Reshaping a minibinder against a DUF5615 domain-containing protein

An isoleucine juts from a strand of the target, a DUF5615 domain-containing protein from unclassified Spirochaetota, and both helices of a 77-residue minibinder start out gathered around it. Nearby on the target lies a run of leucines bordered by charged and polar side chains.

Target sequence, possibly one domain of the protein: MSLEFLVDENVNFKIISALRKNGYIVLSICESYSGLSDNEVLNLAYKNHQILITEDSDFGELVFSYRSFQAGVIFLRYHFSEIDDIINSLLNVIDKYQDQLYKNFSVITKNKIRIREL

Starting binder: NLAALLAELAEVQRRIERMEEILERLKREYRREVREHGDDEEAQRIMRRLDAAFREKMRLIAEANEINREIEAILNQ

Computed backbone of the complex, before any changes:
Amino acid sequence: MSLEFLVDENVNFKIISALRKNGYIVLSICESYSGLSDNEVLNLAYKNHQILITEDSDFGELVFSYRSFQAGVIFLRYHFSEIDDIINSLLNVIDKYQDQLYKNFSVITKNKIRIREL
Amino acid sequence: NLAALLAELAEVQRRIERMEEILERLKREYRREVREHGDDEEAQRIMRRLDAAFREKMRLIAEANEINREIEAILNQ
């Protein structure tokens, strides 16, 4: 079964498009439109068996609180000029770790990948 | 009143379940299309339908959460 990702409105569409071109199911949510809090989005990603991809630092802070966090998360930290580098790094992480990403908190920057089991 | 809110909640939950069924069918269609033809125009069309259906499900979940808050407010009076 192919991996499935949930992206929030802060994720650059170029990243979404690249994941879809590689055959992944990528579903999106606009939190301000949906009425769901960040914690509710995280819990739904867990219940839906989705890996959450986010660029939002507020989401990063939620992951460090121990409340209700159980979804796999990929946190992207990059400058706009680095978008192609981040896409390549993201695709490499997905290819390498596969189903393990459901159990991990992963931080991806241009130069470094940090992965922590949850 | 409480009875009306409970009825609304049940209706919204039933709609969420229906969206789950639609999403599961669309996911199977998408995976089949990608497996057989790659990310072609039909795969992209199915993905747009998936994304739209998922957004509707999230809207319904937010509605259910609001109704639950109203029920809790009544029960805590």
């Amino acid at each position: 079964m192919s991996l499935e990702f949930l992206v929030d409105e802060n994720v650059n569409f170029k990243i979404i498009s690249a994941l879809r071109k590689n055959g992944y199911i990528v579903l999106s949510i606009c939190e301000s439109y949906s009425g769901l809090s960040d914690n509710e989005v995280l819990n739904l990603a867990y219940k839906n068996h989705q890996i959450l991809i986010t660029e939002d630092s507020d989401f990063g802070e939620l992951v460090f609180s121990y409340r209700s966090f159980q979804a796999g998360v990929i946190f992207l930290r990059y400058h706009f000029s680095e978008i192609d580098d981040i896409i390549n790094s993201l695709l490499n992480v997905i290819d390498k770790y596969q189903d393990q990403l459901y159990k991990n908190f992963s931080v991806i920057t241009k130069n470094k990948i940090r992965i922590r089991e949850l | 009143n409480l009875a009306a809110l409970l009825a609304e909640l049940a209706e919204v939950q039933r709609r969420i379940e229906r969206m789950e069924e639609i999403l599961e069918r669309l996911k199977r269609e998408y995976r089949r299309e990608v497996r057989e033809h790659g990310d072609d125009e039909e795969a992209q069309r199915i993905m747009r339908r998936l994304d739209a259906a998922f957004r509707e499900k999230m809207r319904l979940i937010a509605e259910a959460n609001e109704i639950n808050r109203e029920i809790e407010a009544i029960l805590n009076q």

Nothing here is measured in a lab: the structures are computed, and each effect is judged from the predicted interface. Every edit is to the binder, and each variant is built on and compared with the working design, meaning the best so far.

1. Does R31W disrupt the binder's association with the target? Prediction: Yes, severely. Binder R31, in the first helix, rests against target I25, the strand isoleucine. With tryptophan there, the binder has no reliable placement. A rigid ring may fit this starting design less easily than a flexible, charged chain, though that need not hold in other surroundings. R31 stays.

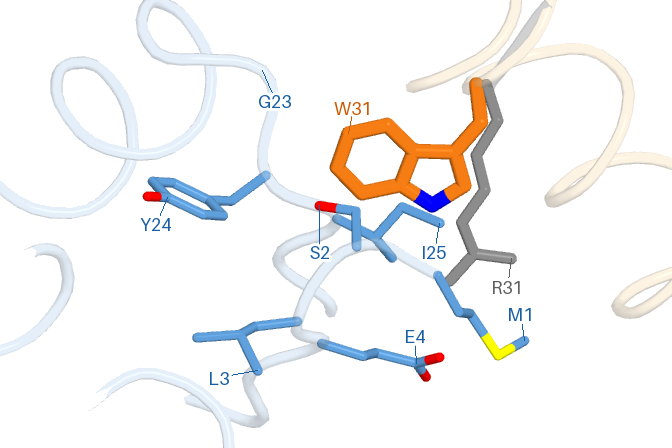
R31W laid onto the earlier pose near target S2, E4 and I25, with the old side chain gray, the new one orange and target residues blue. The close-ups each come from a single predicted structure, whose polar contacts are dashed; the text follows the consensus of the predictions, so the two can differ.

2. How is the thermodynamic favourability of binding affected by K27H? Prediction: It is essentially unaffected. Binder K27, in the first helix, forms a salt bridge with target E4 and leans on target I25. Histidine lies against both and hydrogen-bonds to E4, while binder D51 gains contact with target L27. A hydrogen bond apparently can stand in for the charge pair. K27 is retained.

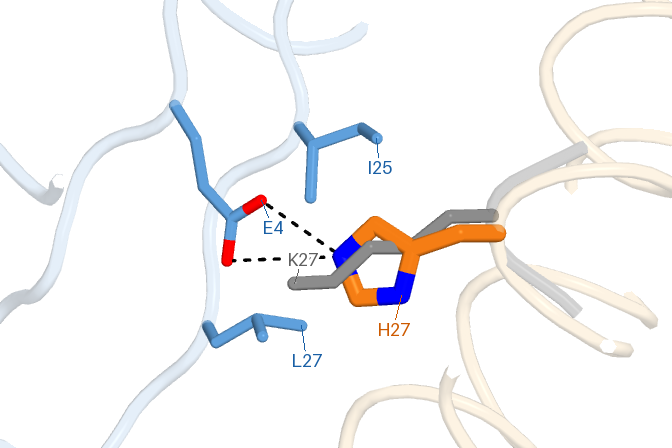
K27H beside target E4, I25 and L27.

3. Would L50H be considered an affinity-maturing change? Prediction: No, it sharply erodes affinity. Binder L50, in the second helix, only grazes target L27, yet the histidine variant finds no dependable pose. So light a contact does not explain the loss, although a polar ring might disturb packing between the binder's helices. L50 stays.

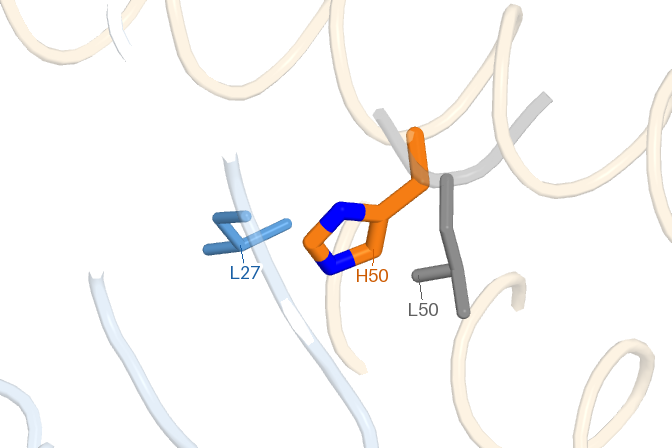
L50H beside target L27.

4. Up, down or flat: how does the M58D variant affect binding? Prediction: Down, by a long way. Binder M58, in the second helix, nestles against target I29 and L36. Aspartate leaves no convincing complex, probably because a short, charged side chain cannot cover this hydrophobic patch and is costly to pull out of water. The edit is dropped.

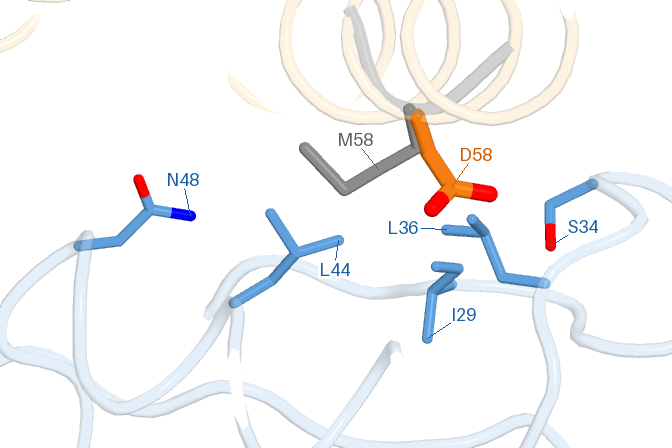
M58D laid onto the earlier pose near target I29, S34, L36 and L44.

5. Is the M47E + F54N variant better, worse or a tie? Prediction: Far worse. In the second helix, binder M47 touches target R20 and I25, and binder F54 covers target L6, L27 and Q50. With polar replacements, the binder cannot be placed with confidence. Lost hydrophobic packing is a likely cause, but neither edit can be blamed alone. Both are discarded.

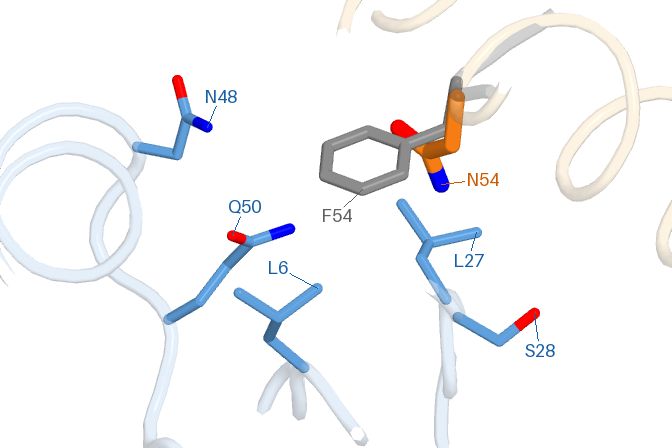
F54N laid onto the earlier pose near target L6, L27 and Q50.

6. Does D51I + N65D disrupt association with the target? Prediction: Yes, association is disrupted. Binder D51, in the second helix, makes a salt bridge with target R20 and hydrogen-bonds to the side chain and backbone of target S28. Isoleucine can do neither and meets target E31 instead. Further along, binder N65 hydrogen-bonds to target E40, whereas D65 pairs with target K47. The pose shifts: binder R55 moves from target S28 to S32, and binder M47 and M58 leave target I25 and I29, respectively. Either edit could drive the shift, and neither is kept.

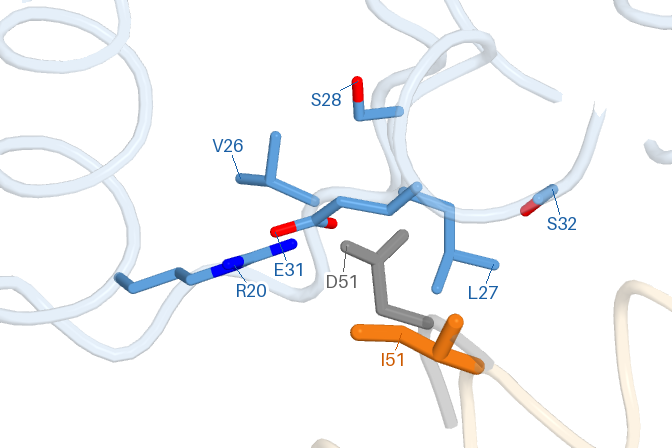
D51I beside target R20, S28, E31 and S32.

7. What does D51N + I61F do to the thermodynamic favourability of binding? Prediction: It stays about the same. Binder N51 keeps the hydrogen bonds to target S28 but loses the salt bridge to target R20, suggesting that the charge is dispensable here. Binder F61, also in the second helix, sits on target L44 as isoleucine does. Among other adjustments, binder M58 reaches target L44 and binder M47 leaves target I25. The working design is unchanged.

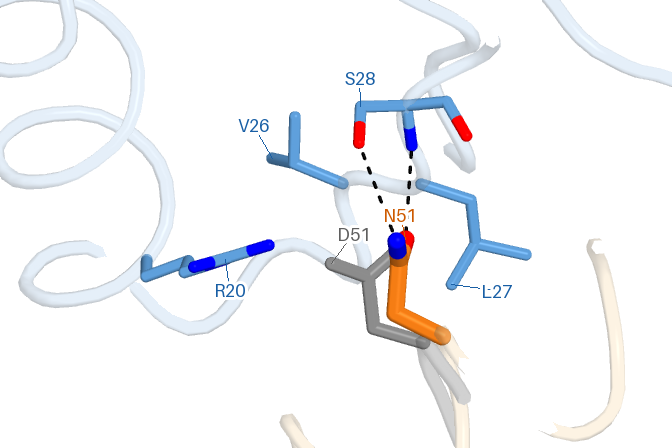
D51N beside target R20, V26, L27 and S28.

8. Would Y30L + A62M count as affinity-maturing? Prediction: No, it erodes affinity heavily. Binder Y30, in the first helix, lies against target I25, while binder A62, in the second, fits close to target G35 and L36. The variant yields no trustworthy pose. Methionine may crowd a spot suited to alanine, or leucine may be a poor substitute for the aromatic ring; the pair cannot tell us which. Both edits are dropped.

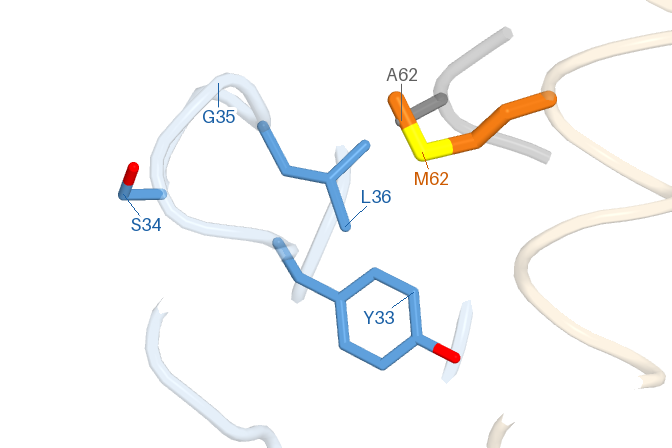
A62M beside target Y33, S34, G35 and L36.

9. Up, down or flat: where does E20N take binding? Prediction: Flat. Neither glutamate nor asparagine at this first-helix position holds a steady contact with the target in these models, which may be why removing the charge matters little. Binder A62 loses touch with target G35 at no evident cost. E20 stays.

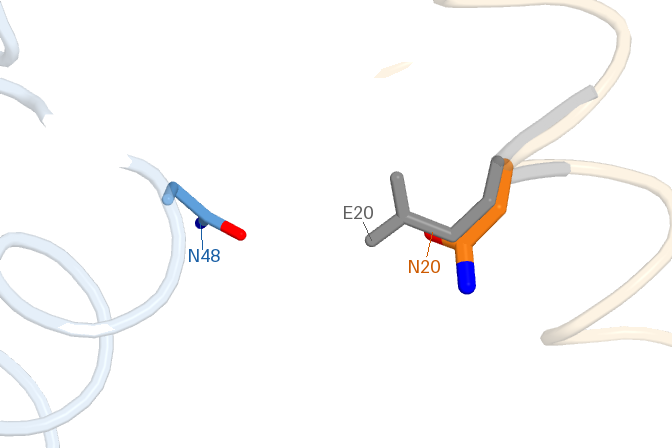
E20N with target N48.

10. Which tag fits the D39Y variant: better, worse or tie? Prediction: Better. Binder D39, in the loop between the helices, touches target K21 without forming a salt bridge. Tyrosine spreads across target R20 and K21, and its ring plausibly suits their long, positively charged side chains. Binder Y30 also gains a hydrogen bond to the backbone of target Y24, although binder A62 slips off target L36. D39Y enters the working design.

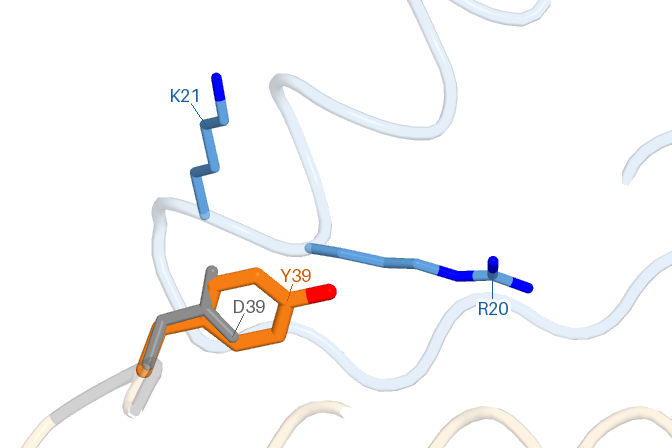
D39Y beside target R20 and K21.

11. Does M47L + R55K disrupt the binder's association? Prediction: Yes, association is weakened. In the second helix, binder L47 touches target R20 but lacks methionine's contact with target I25. Binder K55 preserves the hydrogen bond to target S28 and adds a salt bridge with target E9, while binder Y30 loses its bond to the backbone of target Y24. The new charge pair seems not to repay the losses, though the edits are not tested separately. Neither is carried forward.

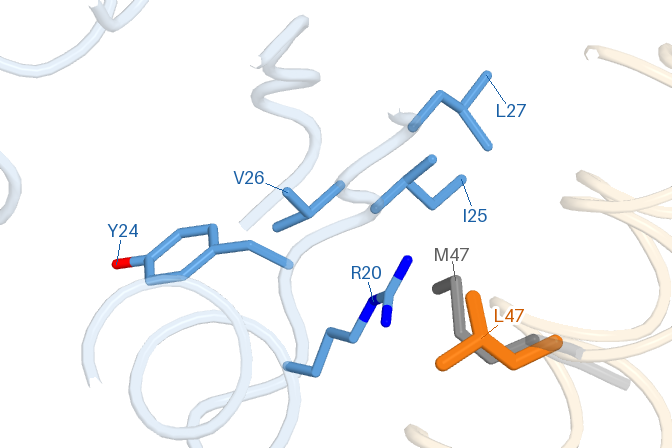
M47L beside target R20, Y24, I25 and L27.

12. How does the thermodynamic favourability of binding respond to K57Y + E66R? Prediction: It goes up. Binder K57, in the second helix, hydrogen-bonds to target N48. Tyrosine keeps that bond and lays its ring against target L44 and N48. Binder position 66 has no lasting target contact either way, but nearby binder R69 gains a salt bridge with target E40. Binder A62 regains target L36, while binder F54 and R55 let go of target S28. Both added packing and an indirect charge effect may contribute. The two edits join the working design.

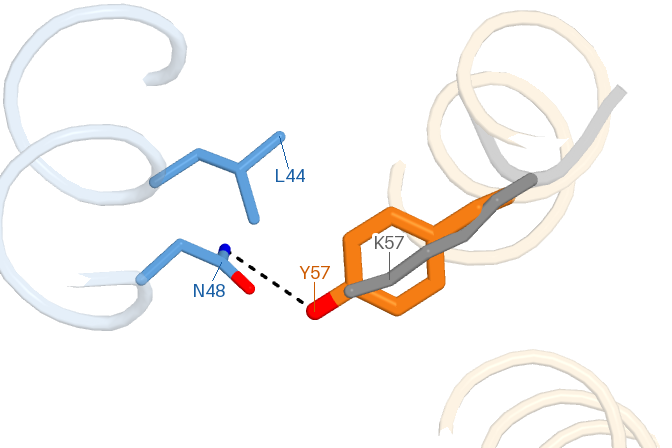
K57Y beside target L44 and N48.

13. Is R31W + D51S an affinity-maturing change? Prediction: No, affinity stays flat. Binder W31 keeps arginine's contact with target I25 and both touches and hydrogen-bonds to target S2. Binder S51 gives up aspartate's bonds to target R20 and S28, merely brushing R20 and L27. Tryptophan is thus tolerated here, unlike in variant 1. The edits adopted since then, or D51S itself, may accommodate it, but the contacts do not settle why. This pair is not adopted.

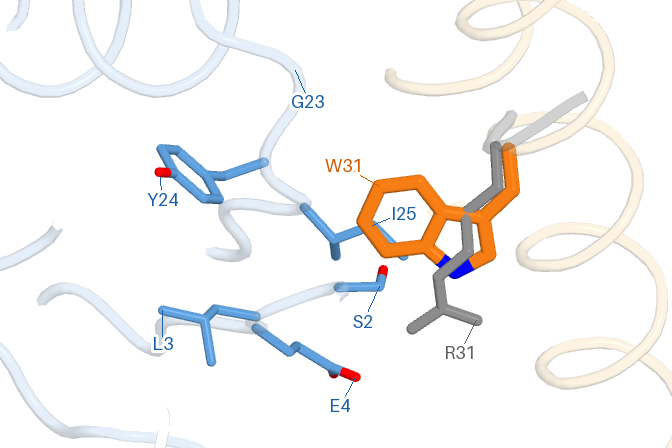
R31W beside target S2, E4 and I25.

14. Up, down or flat: how does D51S + M58I affect binding? Prediction: Up. Binder S51 again surrenders the bonds to target R20 and S28. Binder I58 holds methionine's contacts with target I29, L36 and L44 and adds target S34. Elsewhere, binder V34 meets target G23 and binder L50 settles on target L27, while binder Y30 loses a hydrogen bond to the backbone of target R20. A branched side chain may fill the hydrophobic patch better, but M58I is never tried alone, so the credit belongs to the pair. Both are kept.

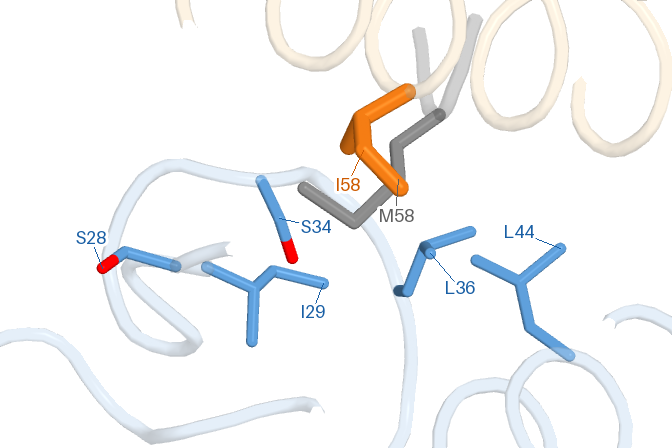
M58I beside target I29, S34, L36 and L44.

15. Better, worse or tie: how should N65V be tagged? Prediction: Tie. Binder N65, late in the second helix, hydrogen-bonds to target E40, and valine simply rests against that residue. Contact with target L36 passes from binder I58 to I61, and binder A62 leaves target G35. The hydrogen bond appears replaceable by modest packing. N65 stays.

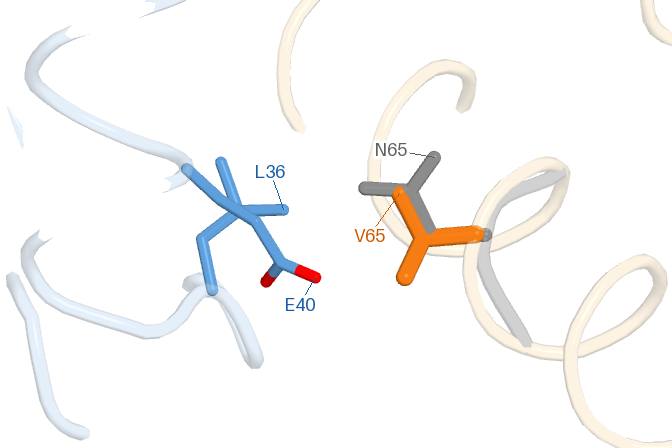
N65V beside target L36 and E40.

16. Does Y57W disrupt association with the target? Prediction: Yes, association is disrupted. Binder Y57 combines packing against target L44 with a hydrogen bond to target N48. Tryptophan touches both residues but loses the bond. Since lysine also makes that bond, tyrosine's apparent advantage is in offering a ring and a well-placed polar tip together. Y57 remains.

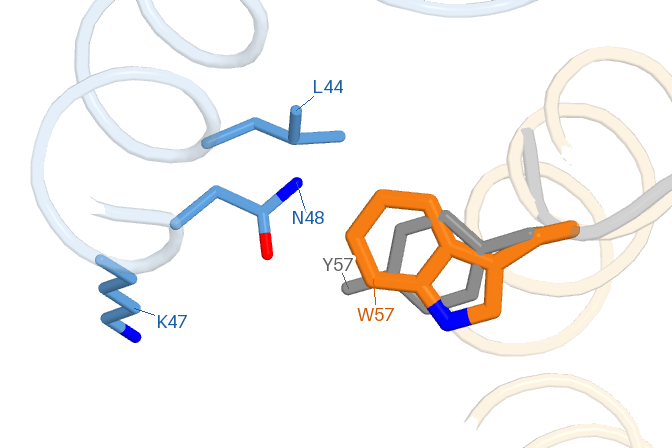
Y57W beside target L44, K47 and N48.

17. How is the thermodynamic favourability of binding affected by K27I + I61L? Prediction: It goes down steeply. Binder K27 lies along target E4 and I25 and forms a salt bridge with E4, while binder I61 sits on target L44. The variant has no reliable pose. Earlier variants tolerate histidine at 27 and phenylalanine at 61, so leaving target E4 without this polar partner is a reasonable suspect, but leucine's different shape could also matter. Neither edit is kept.

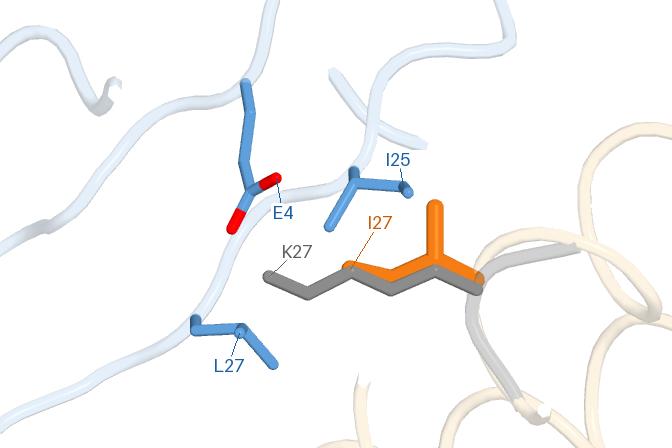
K27I laid onto the earlier pose near target E4, I25 and L27.

The best design overall is variant 14, which carries D39Y + D51S + K57Y + M58I + E66R. It is predicted to bind far better than the starting binder, and its interface is modelled with confidence.

Final binder: NLAALLAELAEVQRRIERMEEILERLKREYRREVREHGYDEEAQRIMRRLSAAFREYIRLIAEANRINREIEAILNQ

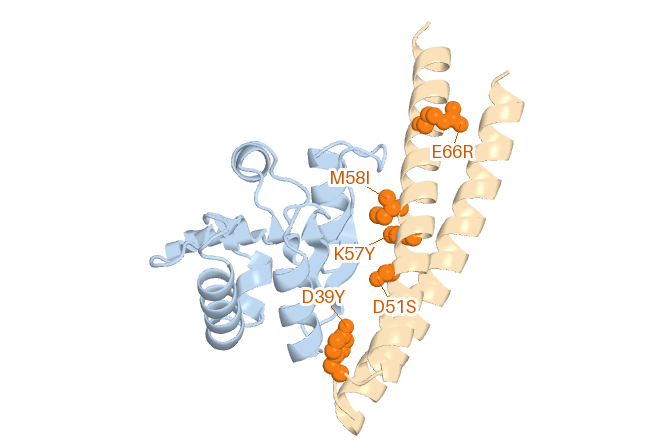
The whole final complex, with the target pale blue, the binder pale orange and side chains that differ from the start as orange spheres.

What does this target want from a binder? The predictions favour a hydrophobic face on the second helix: binder L50 on target L27, F54 on target L6 and L27, and I58 among target I29, L36 and L44. Beside these, binder 61 accepts isoleucine or phenylalanine against target L44, and a small alanine at binder 62 fits by target G35.

Around that face, they favour tyrosine at binder 39, across target R20 and K21, and at binder 57, where it covers target L44 and bonds to N48. Near target I25, they support keeping binder Y30 and R31, along with a side chain at 27 that can bond to target E4. Binder M47 stays against target R20. Binder 51 tolerates small polar residues without needing a charge, and binder 65 accepts asparagine or valine.

The predictions disfavour aspartate at binder 58, histidine at 50 and tryptophan at 57, while tryptophan at 31 depends on its context. They also warn against M47E + F54N, D51I + N65D, Y30L + A62M, M47L + R55K and K27I + I61L, each judged only as a pair. Overall, they favour preserving close hydrophobic packing over trading it for a new salt bridge.